Nanobody designs against the FAD assembly factor SdhE

The target is SdhE from Alphaproteobacteria, a small protein that helps attach the FAD cofactor to succinate dehydrogenase.

Target sequence: MAEPAHLSPRLARAKFRAWHRGTREADYMFGCYFDTFHTAWDEAALAWFEALLEEEDVDVLAWALGTAEPPVRLQGGQMDALRKFDYVSI

The site spans helices and loops. The target's helices supply Arg24, Glu25, Tyr28, Leu61, Ala64, Leu65, Arg83 and Lys84, and its loops add Thr67, Phe85, Val88 and Ile90. The binder is a 118-residue nanobody, numbered sequentially along its chain rather than by an antibody scheme.

Starting design: QVQLVESGGGLVQAGGSLRLSCAASGFTFEPLLSAWFRRAPGKEREFVAAILDSNDFKFYTDSVKGRFTISRDHAKNTVSLQMNSLRPEDTAVYYCATRDADNIDLYWGQGTRVTVSA

Folding the sequences together gives this model.
């Protein structure tokens, strides 16, 4: 009998939100980022990602692609990693 | 010196098509991501389309989906944007941008102007 895959409830919610943005572009950016990095996150890193999930997808994509500057509260190493897109895979 | 040079802009009637091209000059490098952005008069630069070099995964802003197609030609070291069913609101200066795996900053071209008349 296989047990279902499990994450903490908070991580499971973040994963669901990341993959269900409603566009292919946002799904792959948020979802692949989550899948690649979440196992290494401390509390601050998870809180950062949760804050990112609250933003409008068009704004986050603009920040990641370099069209607009992210708000200071979201700047830092995790935003730099988001901007690389090297975590996106098909 | 590395430069990105856009071409293919011009004046076109609504409903028409243009194909923009972006060539790297000065050397060949293998960018991780290449993209098109545009700036309409009085507005900030906005994302249009991007393509990942490694797997041809493509991103589009909602307003151009189904009308614009980004593509990459590795042999020619170029990125193109096929723009169909053009609308007056597509009027902008279009910029090519690229990024390699070691750099989080974009390299930008000088832009090519697209004007779509009603």
């Amino acid at each position: 009998m296989a047990e279902p895959a499990h994450l903490s409830p908070r991580l499971a919610r973040a994963k669901f939100r990341a993959w269900h943005r409603g566009t292919r572009e946002a799904d792959y950016m948020f979802g692949c980022y989550f899948d690649t990095f979440h196992t290494a996150w401390d509390e601050a890193a998870l809180a950062w990602f949760e804050a990112l999930l609250e933003e409008e997808d068009v704004d986050v994509l603009a920040w990641a692609l370099g069209t607009a500057e992210p708000p200071v509260r979201l700047q830092g190493g995790q935003m730099d990693a988001l901007r690389k897109f090297d975590y996106v895979s098909i | 010196q590395v430069q990105l040079v856009e071409s293919g802009g011009g004046l076109v009637q609504a409903g028409g098509s243009l194909r923009l091209s972006c060539a790297a000059s000065g050397f060949t490098f293998e960018p991780l991501l290449s993209a098109w952005f545009r700036r309409a008069p009085g507005k900030e630069r906005e994302f249009v389309a991007a393509i990942l070099d490694s797997n041809d995964f493509k991103f589009y802003t909602d307003s151009v989906k189904g009308r614009f197609t980004i593509s990459r030609d590795h042999a020619k070291n170029t990125v193109s944007l096929q723009m169909n069913s053009l609308r007056p609101e597509d009027t902008a200066v279009y910029y090519c941008a690229t990024r390699d795996a070691d750099n989080i900053d974009l390299y930008w071209g000088q832009g090519t102007r697209v004007t779509v008349s009603a």

All structures and outcomes here come from predictions of the interface, not from measured affinities.

Design 1 applies L33I/R99Y to the start. The binder's Leu33, in CDR1, rests on target Phe85, while its Arg99, in CDR3, hydrogen-bonds to the backbone of target Arg83 despite their like charges. The result is a predicted loss, with no reliable placement of the binder. Either swap could be responsible.

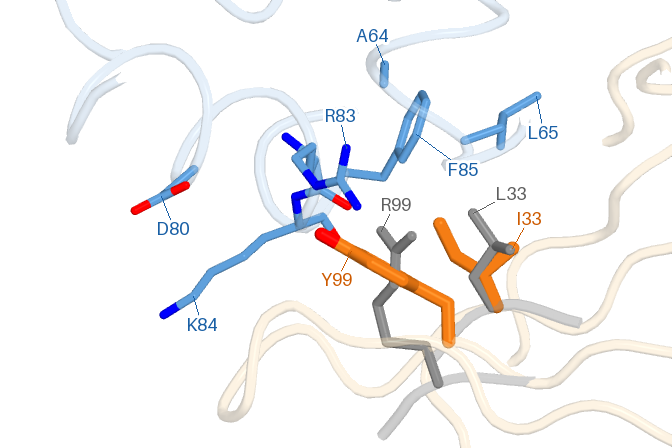
L33I/R99Y laid onto the earlier pose, with old side chains in gray, new ones in orange, and target residues, including Arg83 and Phe85, in blue. Here and below, any dashes link polar atoms that lie close in one sampled model; the text follows the consensus of the predictions, so the two can differ.

Design 2 makes the single swap L33V at the leucine touching target Phe85. This gives a predicted loss and an uncertain pose. Valine is shorter and branches closer to the backbone, so it may not reach the ring.

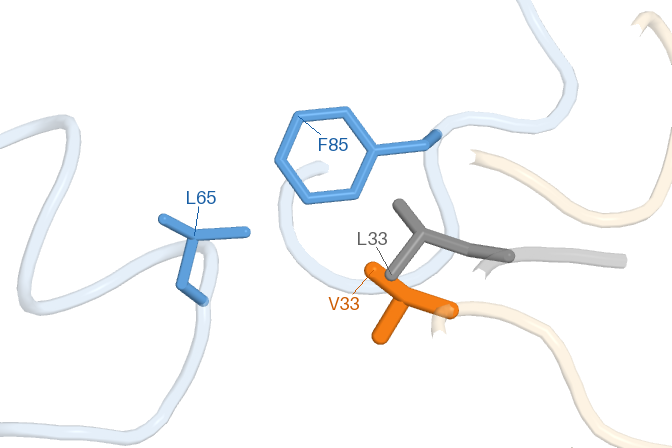
L33V beside target Leu65 and Phe85.

Design 3 is L32F/L52V/R99K. Binder Leu32 lies against target Lys84 and Asp86, Leu52 in CDR2 covers target Phe85 and Val88, and Arg99 bonds to the target's Arg83 backbone. Together the swaps bring a predicted loss. No dependable structure emerges to show which one matters.

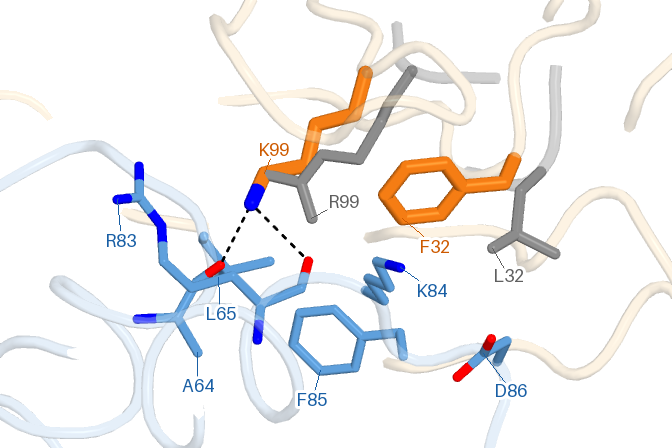
R99K and L32F near target Arg83, Lys84, Phe85 and Asp86.

Design 4 combines L32I/F57Y/F59S. Besides the leucine on target Lys84 and Asp86, it changes two CDR2 rings: Phe57, which contacts target Arg24, Tyr28, Val88 and Ile90, and Phe59, which contacts target Glu25 and Phe85. A predicted loss follows, and the binding mode is unresolved. Removing the ring at 59 could cost packing, but the swaps cannot be separated here.

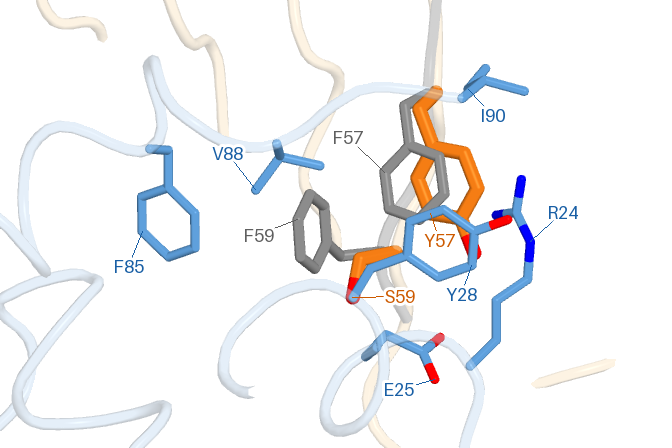
F57Y and F59S laid onto the earlier pose, among target Arg24, Glu25, Tyr28 and Phe85.

Design 5 tries F57E, replacing the ring set among target Arg24, Tyr28, Val88 and Ile90. It is a predicted loss, without a trustworthy pose. Glutamate could in principle pair with the arginine, but a charge probably suits this largely nonpolar patch poorly.

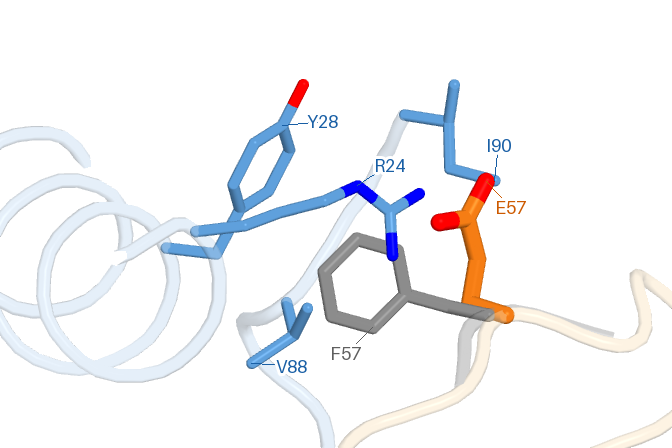
F57E laid onto the earlier pose, with target Arg24, Tyr28, Val88 and Ile90.

Design 6 is F29S/I104D. Binder Phe29 in CDR1 has no consistent target contact, and Ile104 in CDR3 leans on target Asp80. The pair yields a predicted gain and replaces the start as the running best. Ser29 stays off the interface, Asp104 makes a backbone hydrogen bond to target Arg83, and the binder's framework Trp108 now meets target Thr67. These additions may outweigh the repulsion between Asp104 and target Asp80, though neither swap can claim the gain alone.

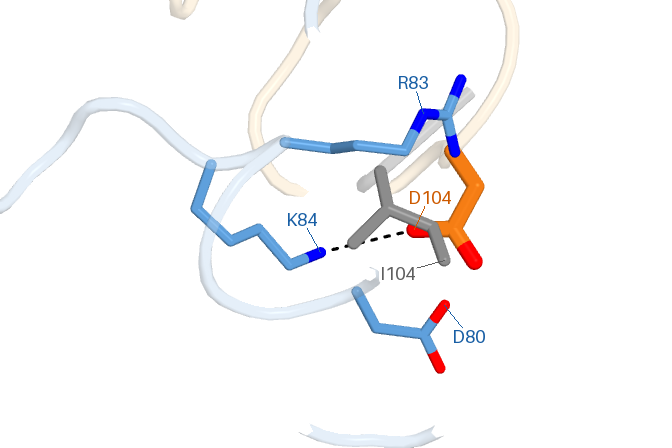
I104D with target Asp80, Arg83 and Lys84.

Design 7 puts R99S on that running best, where Arg99 hydrogen-bonds to the backbones of target Ala64, Leu65 and Arg83. The predicted loss is large, and the binder cannot be placed with confidence. Arginine's long side chain can donate to several carbonyls at once, apparently bridging two stretches of the target that serine is too short to span.

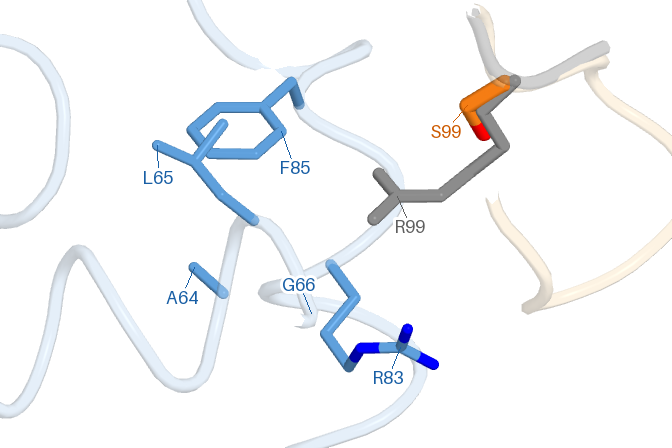
R99S laid onto the earlier pose, near target Ala64, Leu65 and Arg83.

Design 8 takes F57Y by itself, at the ring touching target Arg24, Tyr28, Val88 and Ile90. Adding one hydroxyl is enough for a predicted loss, with the pose in doubt. As with glutamate, the likely difficulty is a polar group in a spot that prefers hydrocarbon.

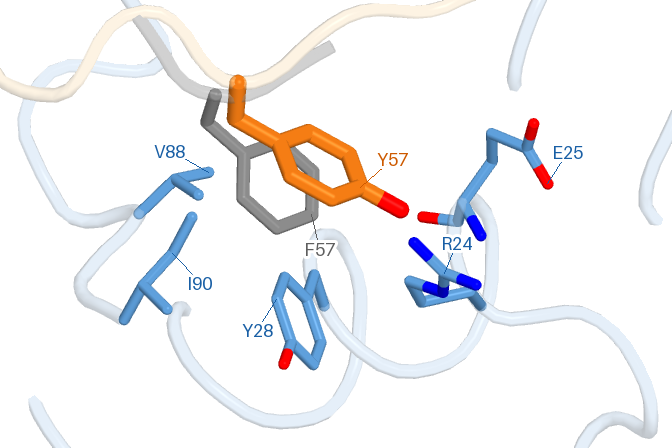
F57Y among target Arg24, Glu25, Tyr28, Val88 and Ile90.

Design 9 introduces S54K at a CDR2 serine with no lasting target contact. A predicted gain makes this the running best. Lys54 hydrogen-bonds to the backbone of target Asp86, suggesting that its length reaches a partner serine cannot.

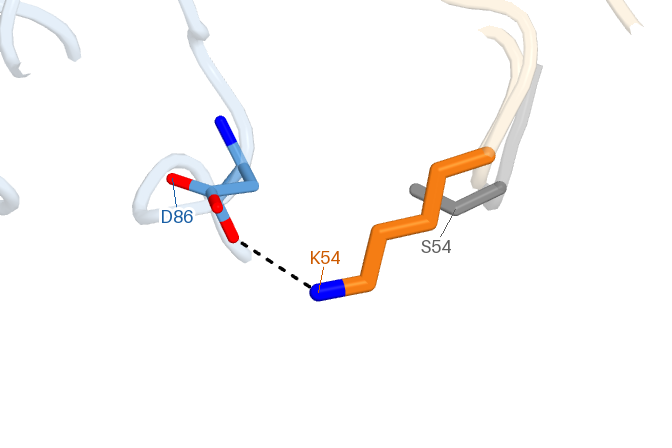
S54K and target Asp86.

Design 10 isolates L32I, where the leucine now packs against target Lys84. The swap produces a predicted gain and is carried forward. Ile32 only grazes target Arg83 and Lys84, so the contacts do not explain the improvement. It does suggest that the trouble in design 4 lies with the CDR2 swaps.

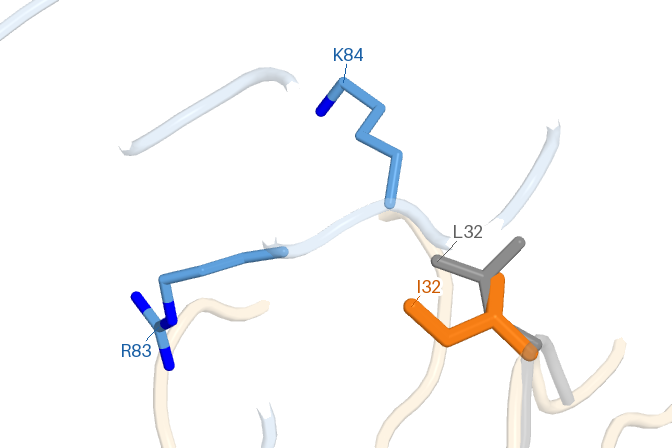
L32I beside target Arg83 and Lys84.

Design 11 is A50L/F59N/R99Y. In CDR2, Ala50 brushes target Leu65 and Phe59 sits against target Glu25, Leu61 and Phe85, while Arg99 in CDR3 holds its bonds to the target backbone. The combination causes a large predicted loss and leaves no credible pose. Crowding at 50, lost ring packing and lost hydrogen bonds are all possible causes.

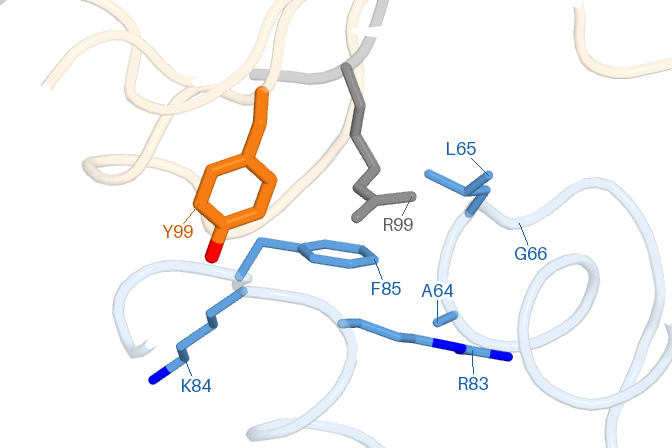
R99Y near target Ala64, Leu65, Arg83 and Phe85.

Design 12 makes I32V/F59W/R99K, changing the light contact with target Arg83 and Lys84, the ring on target Glu25, Leu61 and Phe85, and the bridging arginine. It comes out as a predicted loss. Val32 remains peripheral and Trp59 keeps the same partners, but Lys99 merely rests on target Arg83, without the backbone bonds. Binder Tyr60 also loses its backbone hydrogen bond to target Glu25, and binder Asp104 comes close to the like charge of target Asp80. The swaps are confounded, yet the contacts suggest that positive charge alone cannot replace arginine.

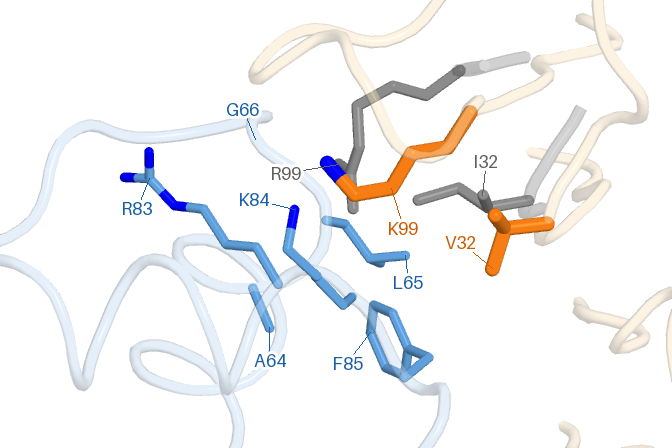
R99K and I32V with target Ala64, Leu65, Arg83, Lys84 and Phe85.

Design 13 pairs N55D/F59L in CDR2. Asn55 hydrogen-bonds to the backbone of target Val88, and Phe59 covers target Glu25, Leu61 and Phe85. A large predicted loss results, with no settled binding mode. Aspartate lacks asparagine's side-chain donor and leucine offers less surface than a ring, so both may contribute.

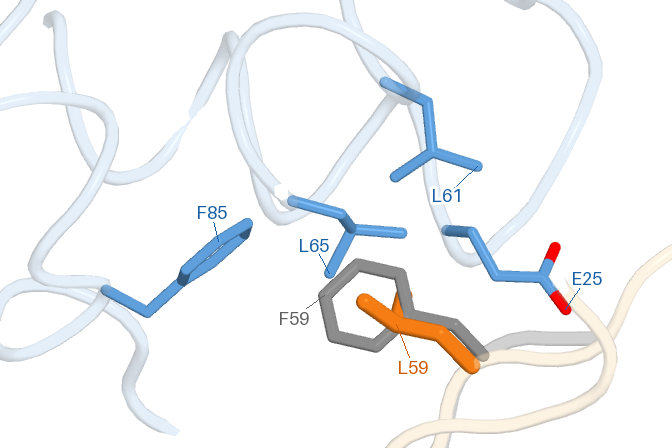
F59L among target Glu25, Leu61, Leu65 and Phe85.

Design 14 tests L33Y, at a leucine now touching target Leu65 and Phe85. This is a predicted gain and becomes the running best. Tyr33 keeps both contacts and adds a hydrogen bond to the target's Leu65 backbone. Binder Ile32 settles onto target Phe85 and binder Arg99 onto target Arg83, although Asp104 gives up its backbone bond to that residue. Together with the loss for valine, this suggests that position 33 rewards reach, especially with a donor at the tip.

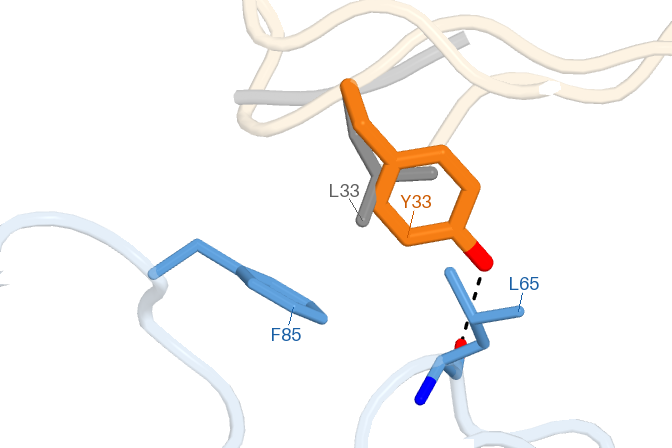
L33Y beside target Leu65 and Phe85.

Design 15 is Y33L/K54R, changing the residues bonded to the backbones of target Leu65 and Asp86, respectively. The outcome is a predicted loss. Arg54 preserves its bond, and Leu33 still packs but cannot supply tyrosine's hydrogen bond. Binder Ile32 loses its packing on target Phe85, while binder Ala101 gains a backbone bond to target Lys84. Since this undoes design 14, removing the tyrosine is the likelier cause.

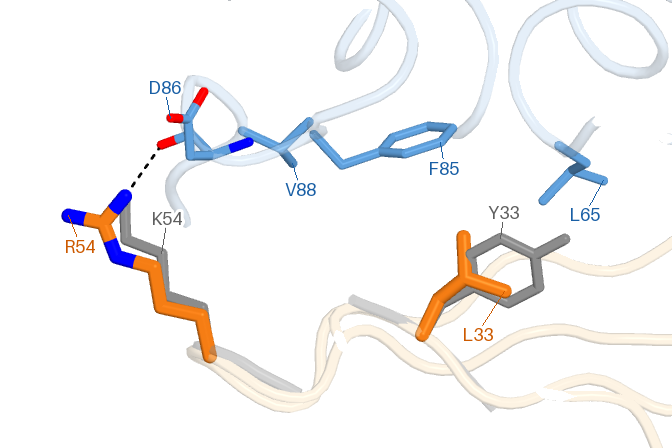
Y33L/K54R with target Leu65, Phe85, Asp86 and Val88.

Design 16 combines S34M/N55S/D56G. Binder Ser34 in CDR1 and Asp56 in CDR2 have no persistent target contact, while Asn55 bonds to the backbone of target Val88 and lies against target Ile90. The set delivers a predicted gain and is kept. Met34 stays off the interface, Ser55 only skims target Val88 and Ile90, and Gly56 just reaches the latter. These thinner contacts do not account for the gain. Glycine may ease the CDR2 turn, but no swap is isolated.

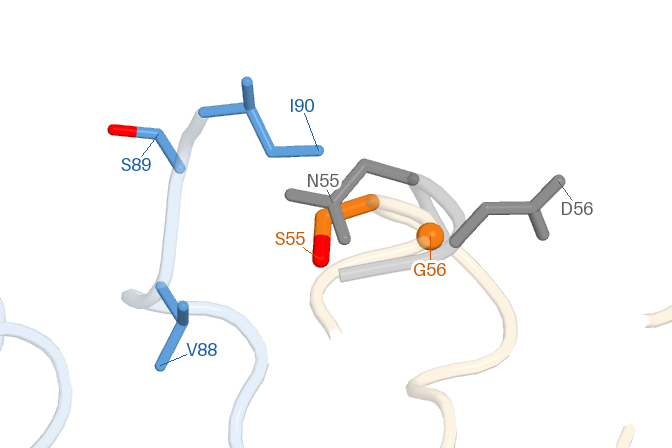
N55S and D56G near target Val88, Ser89 and Ile90.

Design 16 is the best overall, a large predicted gain over the start with a confidently modelled interface. It carries F29S/L32I/L33Y/S34M/S54K/N55S/D56G/I104D.

Final sequence: QVQLVESGGGLVQAGGSLRLSCAASGFTSEPIYMAWFRRAPGKEREFVAAILDKSGFKFYTDSVKGRFTISRDHAKNTVSLQMNSLRPEDTAVYYCATRDADNDDLYWGQGTRVTVSA

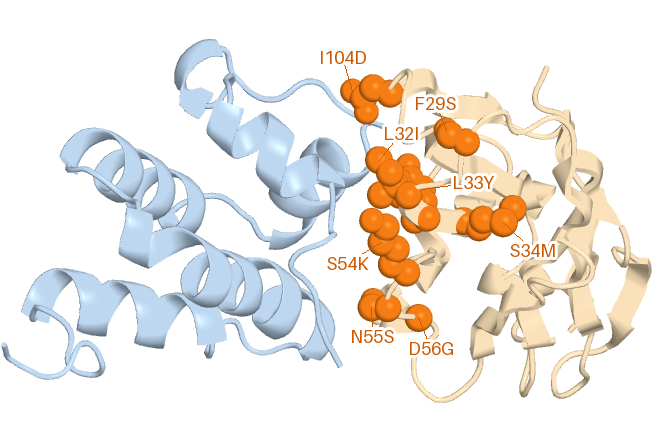
The whole final complex, with the target in pale blue, the binder in pale orange, and side chains that differ from the start as orange spheres.

The predictions favor a binder that covers the target's nonpolar surface and reaches its backbone with long hydrogen-bond donors. Target Phe85 is the hub, surrounded by binder Ile32, Tyr33, Leu52 and Phe59. Tyrosine is preferred at 33, where it both packs and bonds to target Leu65. Arginine is preferred at 99, where it links the backbones of target Ala64, Leu65 and Arg83. Position 57 favors a plain phenyl ring against target Arg24, Tyr28, Val88 and Ile90. Phenylalanine also looks safest at 59, though its replacements appear only alongside other swaps.

Around this core, the binder's framework places Phe37 and Trp108 on target Thr67, Phe47 on target Leu61 and Leu65, and Tyr60 and Lys65 in polar contact with target Glu25. Binder Asp104 ends in a salt bridge with target Arg83. Lysine is favored over serine at 54, although its bond to target Asp86 is not among the final contacts. The predictions argue against shortening 33, adding polarity at 57, or trading Arg99 for a side chain that cannot make its backbone bonds.